Substitutions in an antibody Fv against a Methylobacterium DUF1488 protein

The target is a DUF1488 domain-containing protein from an unclassified Methylobacterium.

Target sequence: MVRINGGKQAMPLDRSQCGTPRVERGGTYLRWVMRDGDDAVTCRILADTLRELFDGPDADAVDLFLGNQSEVEQAAQERYAAMGAPDGVVELEHIDFI

Starting Fv, with each chain numbered sequentially: VH: EVKLHQSGAELVNPGASVKISCKAPGYPFADPYVEWVKQRPGHGLEWIGEIDLELGEANYNEKFKDKATFTADTSSNTAYMQLSSLTSDDSAVYYCAKDSLIYWGQGTTVTVSS VL: DIELTQSPSSMYASLGERVTITCKASQDIKNLLNWFQQKPGKSPKTLIYHADNLADGVPSRFSGSGSGQDYSLIISSLEFEDMGIYYCLQYKSHPYTFGGGTKLELK

This is the structural model for those sequences.
């Protein structure tokens, strides 16, 4: 049975209560951790993709993520459900938000 | 009671190197990073950096980038920090921590003889 | 670097007293702040994470509050075992930084 309250389906990937977003590789990527049960799953998106998606061309990527966290997490959940985490990482792109 | 286990105290000569280990238990931690922290009297607590135990990628505090080198052994769930070119300023207690510094190791005292 | 300013740097308080320790950040840290207690010779013990979540096994007399740049740790009724040094930590941006500490002593 699928629930669609708040626009979220029942997915295996959940927000980590203790995970933190991190800017990595010279500011190129935003990286954060989500959970599949007891397993930690690394998620990643280009900082410039966040800036484009949320209309913040000079904004801090962590601020953009925190301000749009539910939407970004939902995209990660959907991609993970469809493709898993090849190479240990769920990598988001513009297409995951359309 | 979730605890990280660190290697024992070190007494070392100036100019030498030391390598501290930090073994994480099989607890389902929220993320794969191990954080490293320095504590000495009069200087408070300082974040040295972090390493992802699964991917081996590290982030360093700029202040420590020429002092500390992180490595990880995924098979033993153990992180390592090497401190190089030791001086008296490196005498401190060094901690590892997990899950954004929620879970801590017991600390490793490094004493650099004068 | 994000600077955290703790107040007070030290204090005396009586058993049963309500104690408030503050941590002010130099910029908005989006509630990415933890509180720790440290006793002599021991590692830090996490009390509060993400500004207001009580860590497992920590007595309910501890609570956290605040947002933006201004955060507080509250002990509703001081117990003997609450003596020690209290620190805040921000983990919003690298490098992660700690407050200078607040030493809490029994009056």
């Amino acid at each position: 049975m699928v629930r669609i309250n708040g626009g979220k389906q029942a997915m295996p990937l959940d927000r980590s209560q203790c995970g933190t977003p991190r800017v990595e590789r010279g500011g190129t990527y935003l990286r954060w951790v989500m959970r599949d049960g007891d397993d930690a799953v690394t998620c990643r998106i280009l900082a410039d993709t966040l800036r484009e998606l949320f209309d913040g061309p000079d904004a801090d990527a962590v601020d953009l993520f925190l301000g749009n966290q539910s939407e970004v997490e939902q995209a990660a959940q959907e991609r993970y459900a469809a493709m898993g985490a090849p190479d240990g990482v769920v990598e988001l792109e513009h297409i995951d938000f359309i | 009671e979730v605890k990280l286990h660190q290697s024992g105290a070190e007494l070392v000569n100036p100019g030498a190197s030391v390598k501290i280990s930090c073994k994480a238990p099989g607890y389902p931690f929220a993320d794969p990073y191990v954080e490293w922290v320095k504590q000495r009297p009069g200087h408070g607590l300082e974040w040295i950096g972090e390493i992802d135990l699964e991917l081996g990628e590290a982030n360093y505090n700029e202040k420590f980038k020429d002092k500390a080198t992180f490595t990880a052994d995924t098979s033993s769930n153990t992180a390592y920090m090497q401190l190089s070119s030791l001086t008296s300023d490196d005498s401190a207690v060094y901690y590892c921590a997990k899950d954004s510094l929620i879970y801590w190791g017991q600390g490793t005292t490094v004493t650099v003889s004068s | 670097d994000i600077e955290l300013t703790q107040s007070p740097s030290s204090m005396y308080a009586s058993l049963g007293e309500r104690v408030t320790i503050t941590c002010k950040a130099s910029q908005d840290i989006k509630n990415l702040l933890n509180w720790f207690q440290q006793k002599p010779g021991k590692s830090p013990k996490t009390l509060i994470y993400h500004a207001d979540n009580l860590a497992d096994g920590v007595p309910s007399r501890f609570s956290g509050s605040g947002s933006g740049q201004d955060y507080s740790l509250i002990i509703s009724s001081l117990e003997f075992e609450d003596m020690g040094i209290y620190y805040c930590l921000q983990y919003k941006s690298h490098p992660y930084t700690f407050g200078g500490g607040t030493k809490l002593e029994l009056k």

Every structure and binding effect here is a computer prediction, not a measurement.

The first mutant is heavy V34N, and predicted binding stays about level with the starting design, our first incumbent. Neither valine nor asparagine keeps a steady contact with the target from this CDR-H1 position. V34 stays.

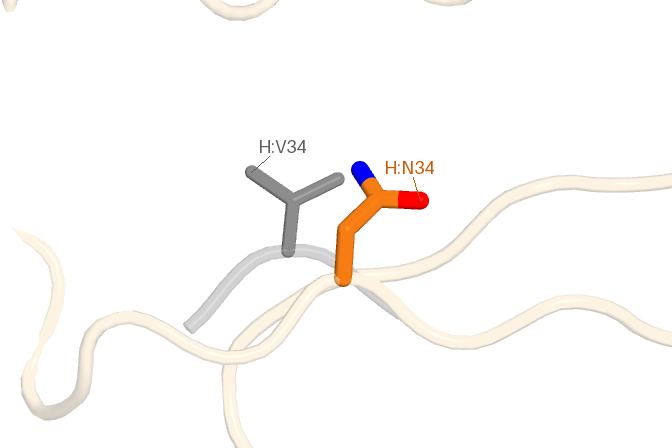
Heavy V34N has no target residue near enough to draw; close-ups show old side chains in gray, new ones in orange and target residues in blue. Dashes in these pictures mark polar contacts in a single prediction; some don't hold up in repeat predictions, and the text doesn't count them.

The short version for heavy P28G: likely no change in binding. The CDR-H1 proline rests against target D38 and glycine gives that up, so the contact seems to be worth little. The incumbent keeps P28.

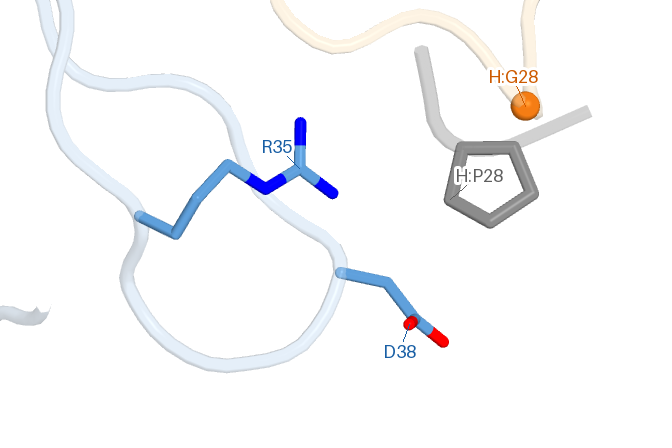
Heavy P28G, with target R35 and D38.

After heavy D52N and light Y96W together, the binder is predicted to gain affinity. In CDR-H2, position 52 trades a salt bridge with target R31 for a hydrogen bond to target E24, an acid that an amide should suit better than another acid. In CDR-L3, tryptophan's larger ring settles against target T20 and R22, which tyrosine only grazes.

Other contacts shift too. Heavy E57 loses its salt bridge to target R25 and bonds to that residue's backbone, escaping a close approach to the like-charged target E24. Heavy P32 meets target R31, light Y49 meets target Q17, and heavy D31 leaves target V33. Neither substitution can take sole credit, and both enter the incumbent.

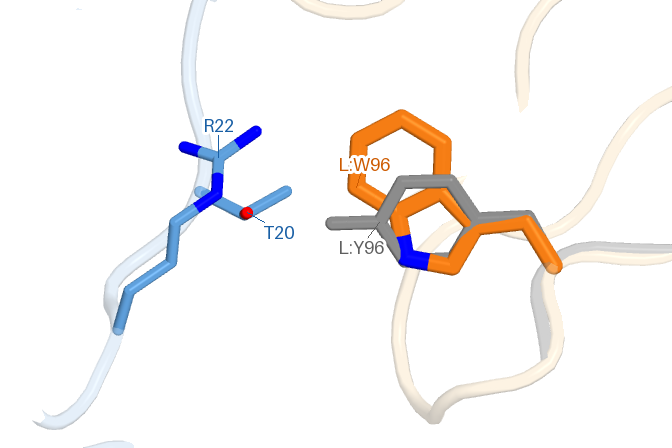
Light Y96W, with target T20 and R22 and the old binder laid onto the new pose.

Under heavy L55Y, the modelled interface is neither stronger nor weaker. This CDR-H2 leucine skims target E24, while tyrosine skims target R44 instead. Heavy E57 also moves against target E24, adding contact but bringing two negative charges together. L55 stays.

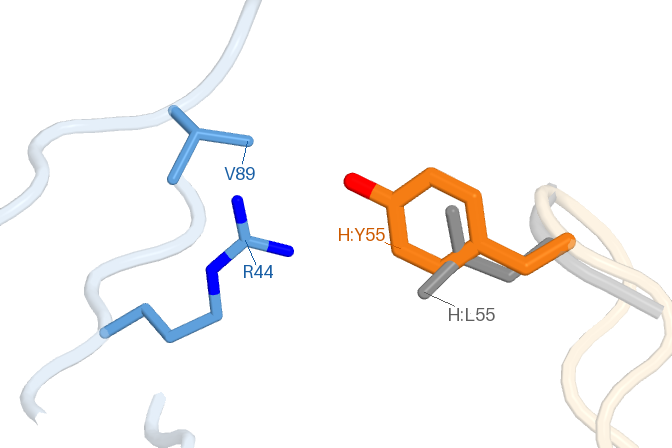
Heavy L55Y, with target R44 and V89 and the old binder laid onto the new pose.

For heavy A30I, predicted binding moves upward. The CDR-H1 alanine only brushes target S16, C18, V33, R35 and A40, whereas isoleucine sits firmly against C18, V33 and A40. The branched side chain probably fills a small hydrophobic patch that a methyl group leaves open. I30 joins the incumbent.

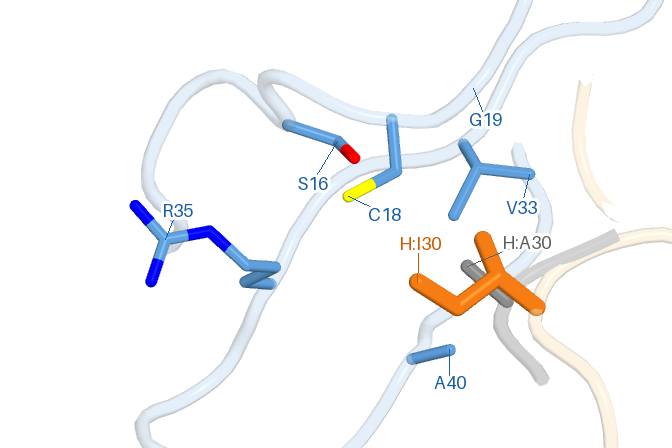
Heavy A30I, with target residues including C18, V33 and A40.

The short version for heavy E57R: likely much worse binding. The CDR-H2 glutamate hydrogen-bonds to the backbone of target R25, and with arginine the complex can't be placed reliably. A positive charge beside R25 is a plausible cause, though there are no trustworthy new contacts to check. E57 stays.

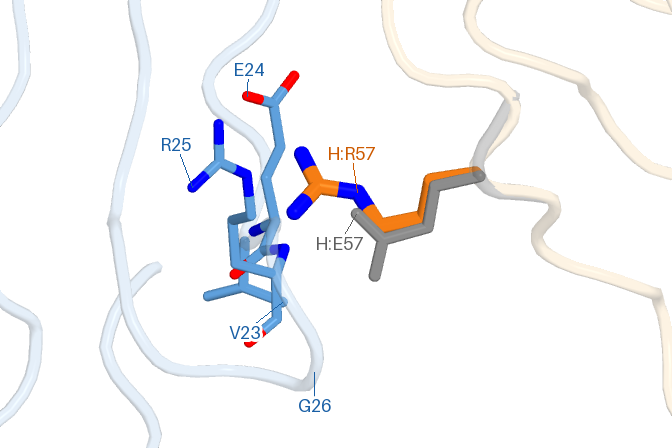
Heavy E57R laid onto the earlier design's pose, near target E24, R25 and G26.

After heavy D31S, expect a loss in affinity relative to the incumbent. The CDR-H1 aspartate forms a salt bridge with target R22, which the short, neutral serine hardly reaches. Heavy I30 also slips off target A40, and light N53 off target Q17. The charge pair appears to help seat the binder, and D31 is retained.

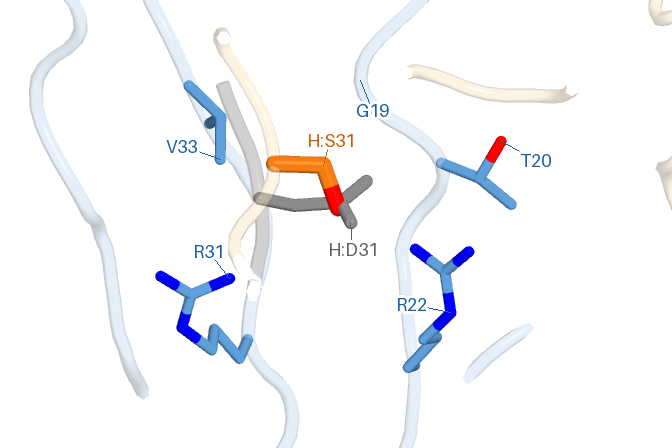
Heavy D31S, with target residues including T20, R22 and V33.

Under heavy I30Y, the predicted interface becomes weaker. Tyrosine keeps target A40 and reaches target R35, but gives up isoleucine's contacts with target C18 and V33. With alanine apparently too small and tyrosine too long, this patch seems to prefer a medium aliphatic side chain. I30 stays.

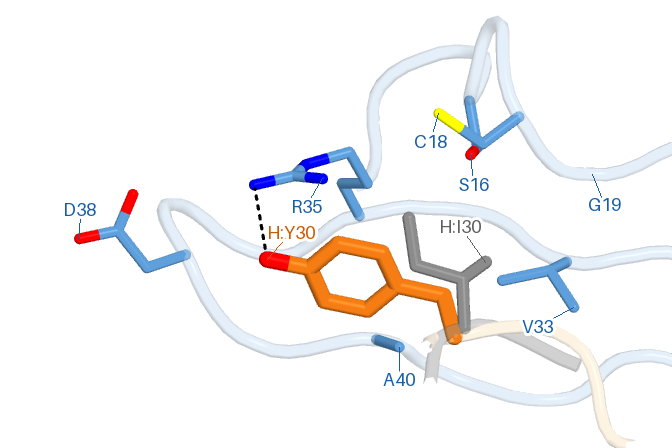
Heavy I30Y, with target residues including C18, V33, R35 and A40.

With heavy D31P plus heavy N52S, predicted binding drops sharply. The pair removes the acid that bridges to target R22 and the amide that bonds to target E24, and no dependable arrangement of the complex emerges. Proline may also strain CDR-H1, but the effects can't be separated. Neither is kept.

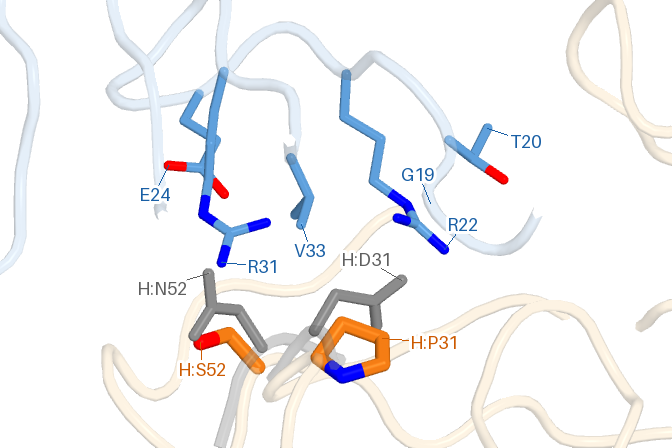
Heavy D31P and N52S laid onto the earlier design's pose, near target R22, E24 and R31.

The short version for heavy D31S with heavy N52D: likely far worse binding. The side chains that engage target R22 and E24 are again replaced, and the pose becomes uncertain. D31S alone does less damage, so aspartate at 52 appears to add to the loss, perhaps by putting a negative charge next to E24. The incumbent stands.

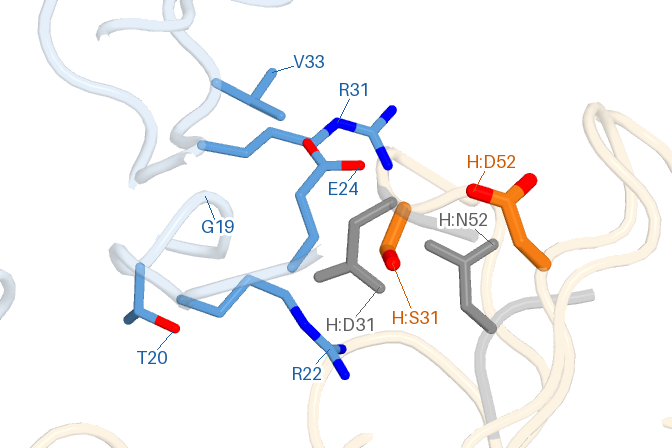
Heavy D31S and N52D, with target residues including R22, E24 and R31.

After heavy Y33S and heavy E57K, the binder is expected to lose a great deal of affinity. In the incumbent, Y33 of CDR-H1 lies against target R22 and hydrogen-bonds to target E24, while E57 holds the backbone of target R25. The mutant has no credible docking. Losing the ring or placing lysine near R25 could each be responsible, and both substitutions are dropped.

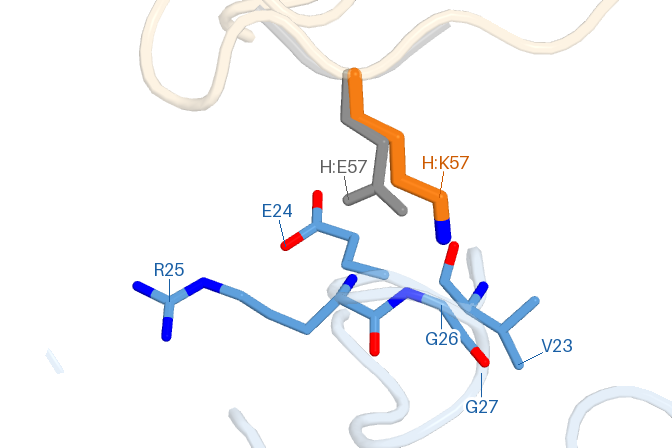
Heavy E57K laid onto the earlier design's pose, near target E24, R25 and G26.

Under heavy D31E, the computed interface becomes stronger. Glutamate keeps the salt bridge to target R22, and adds contact with target G19 and a hydrogen bond to the backbone of target T20. Heavy S100 loses its own bond to T20. Taken with serine's result, this suggests the site wants an acid and rewards the reach of one more methylene. E31 goes into the incumbent.

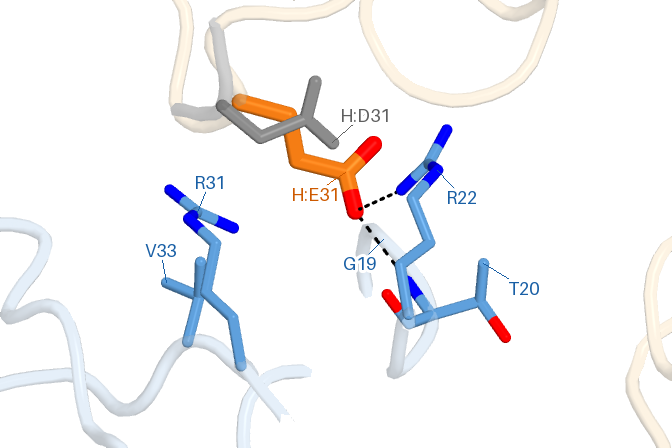
Heavy D31E, with target residues including G19, T20 and R22.

For heavy E57Q, the direction of predicted binding is steeply downward. Glutamine preserves the hydrogen bond to the backbone of target R25, losing only the close contact that glutamate now also makes with that residue. That hardly explains so large a drop. Since the arginine and lysine mutants also remove the acid, my inference is that negative charge matters here even without a direct salt bridge. E57 stays.

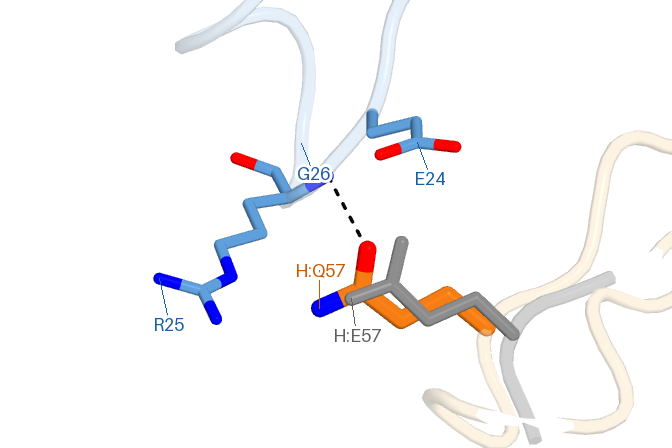
Heavy E57Q, with target E24, R25 and G26.

The short version for heavy I102K with light Y49D: likely worse binding. Lysine in CDR-H3 still lies against target C18, as isoleucine does. Aspartate at the light framework position, however, only grazes target Q17 and C18, which tyrosine covers, and light H50 loses its hydrogen bond to Q17. Two new charges may suit this uncharged stretch poorly, though neither is tested alone. Both are discarded.

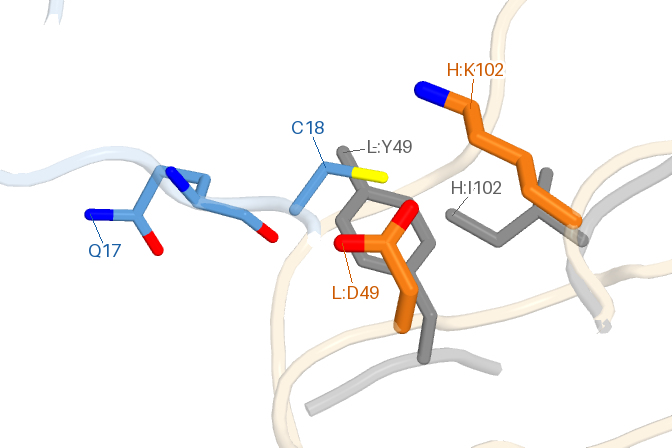
Light Y49D and heavy I102K, with target Q17 and C18.

After heavy L53E and light K30Y, the model gives a gain in affinity over the incumbent. Heavy 53, in CDR-H2, has no steady target contact either way. In CDR-L1, tyrosine leans on L66 in a target helix, which lysine only brushes. An aromatic ring against leucine is a reasonable explanation, but a contribution from E53 can't be excluded. Both carry forward.

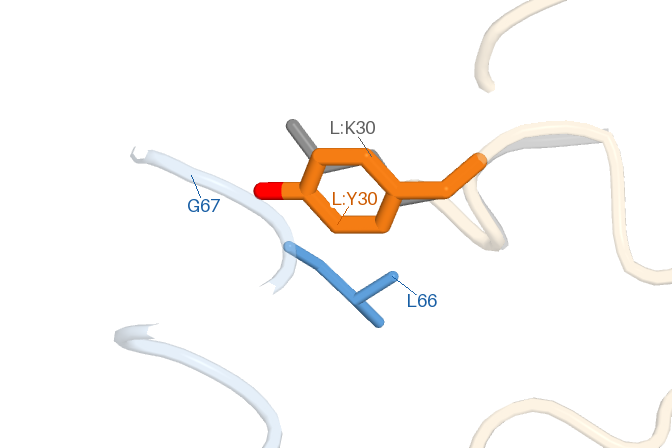
Light K30Y, with target L66 and G67.

Under heavy P28V and light N31G, the predicted interface is about as strong as before. Neither position, in CDR-H1 and CDR-L1 respectively, holds a lasting target contact before or after. Light H50 lets go of target Q17 with no evident net cost. The incumbent is unchanged.

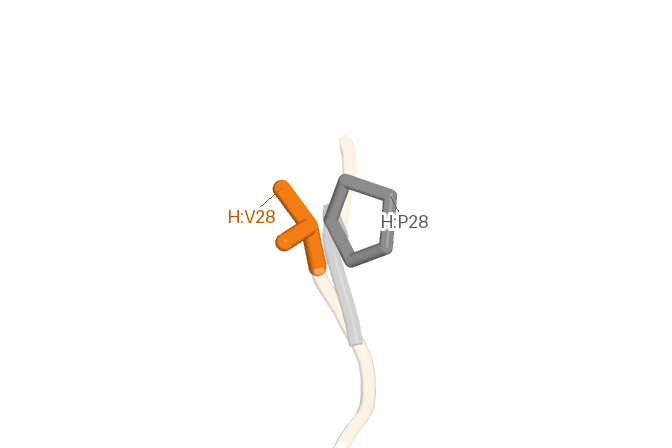
Heavy P28V, with no target residue near enough to draw.

For heavy L55I, predicted binding moves neither up nor down. Leucine by now touches both target E24 and R25. Isoleucine keeps only E24, while heavy E57 gains a hydrogen bond to the backbone of target G26. These changes may offset each other, and L55 stays.

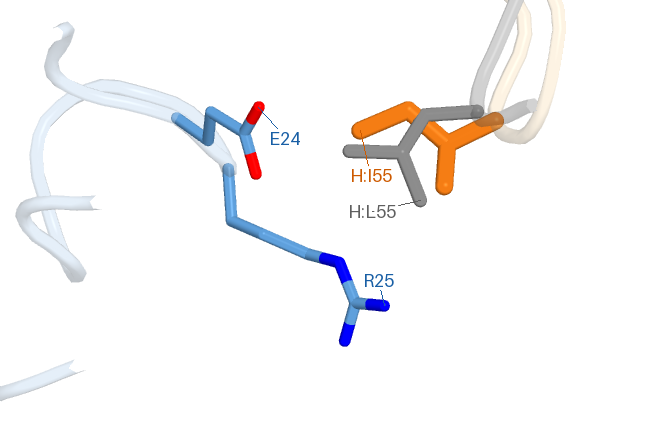
Heavy L55I, with target E24 and R25.

The short version for light Y49S: likely no change in binding. Serine swaps the ring's contacts with target Q17 and C18 for a hydrogen bond to the Q17 backbone. Light H50, in CDR-L2, gives up its bond to Q17 but settles against target C18 and bonds to the backbones of target S16 and G19. That rearrangement probably compensates, so the ring seems dispensable. Y49 is retained.

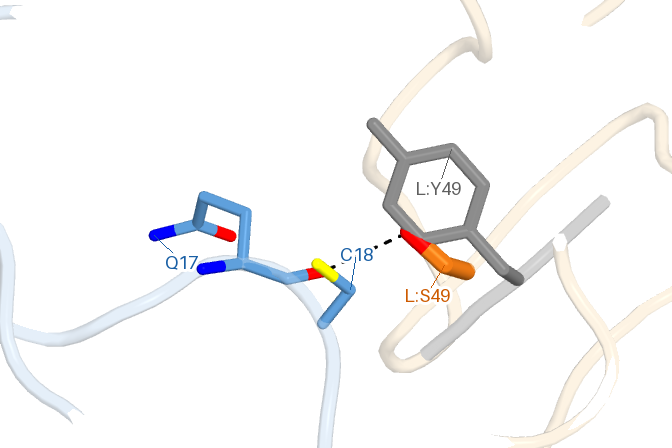
Light Y49S, with target Q17 and C18.

The best design overall carries heavy A30I, D31E, D52N and L53E, plus light K30Y and Y96W. It is predicted to bind far better than the starting Fv, with a confidently modelled interface.

Final sequence: VH: EVKLHQSGAELVNPGASVKISCKAPGYPFIEPYVEWVKQRPGHGLEWIGEINEELGEANYNEKFKDKATFTADTSSNTAYMQLSSLTSDDSAVYYCAKDSLIYWGQGTTVTVSS VL: DIELTQSPSSMYASLGERVTITCKASQDIYNLLNWFQQKPGKSPKTLIYHADNLADGVPSRFSGSGSGQDYSLIISSLEFEDMGIYYCLQYKSHPWTFGGGTKLELK

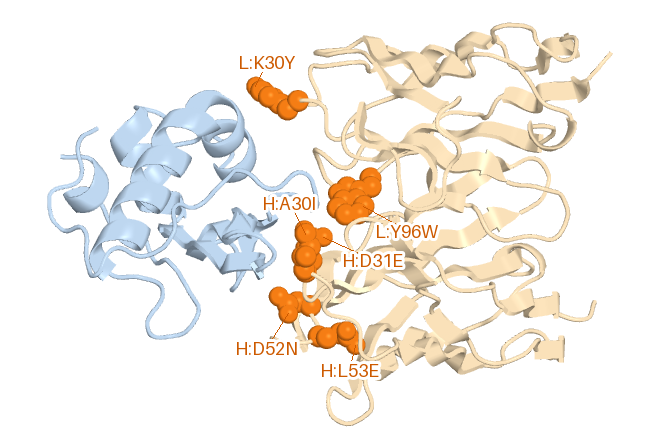
The final complex, with the target in pale blue, the binder in pale orange and side chains that differ from the start as orange spheres.

For this target, the predictions favor surrounding its R22 with acids and aromatic rings. Heavy E31, E35 and E50 supply the salt bridges, with heavy Y33 and light W96 alongside, and glutamate does best of the residues tried at heavy 31. Target E24 is served by neutral hydrogen-bond donors, heavy Y33 and N52, while target R25 appears to need an acid nearby at heavy 57.

The modelled interface also favors compact aliphatic side chains around target C18, at heavy 30 and 102. Light Y30 and L32 cover target L66, light K92 pairs with target D63, and light Y49, H50 and N53 meet target Q17. Heavy 28, 34 and 55 tolerate the substitutions tried, as does light 49 with serine.

The predictions argue against removing the acid at heavy 31 or 57, or putting a bulky aromatic at heavy 30. On weaker evidence from paired substitutions, they also disfavor an acid at heavy 52, serine at heavy 33, and new charges beside target Q17 and C18.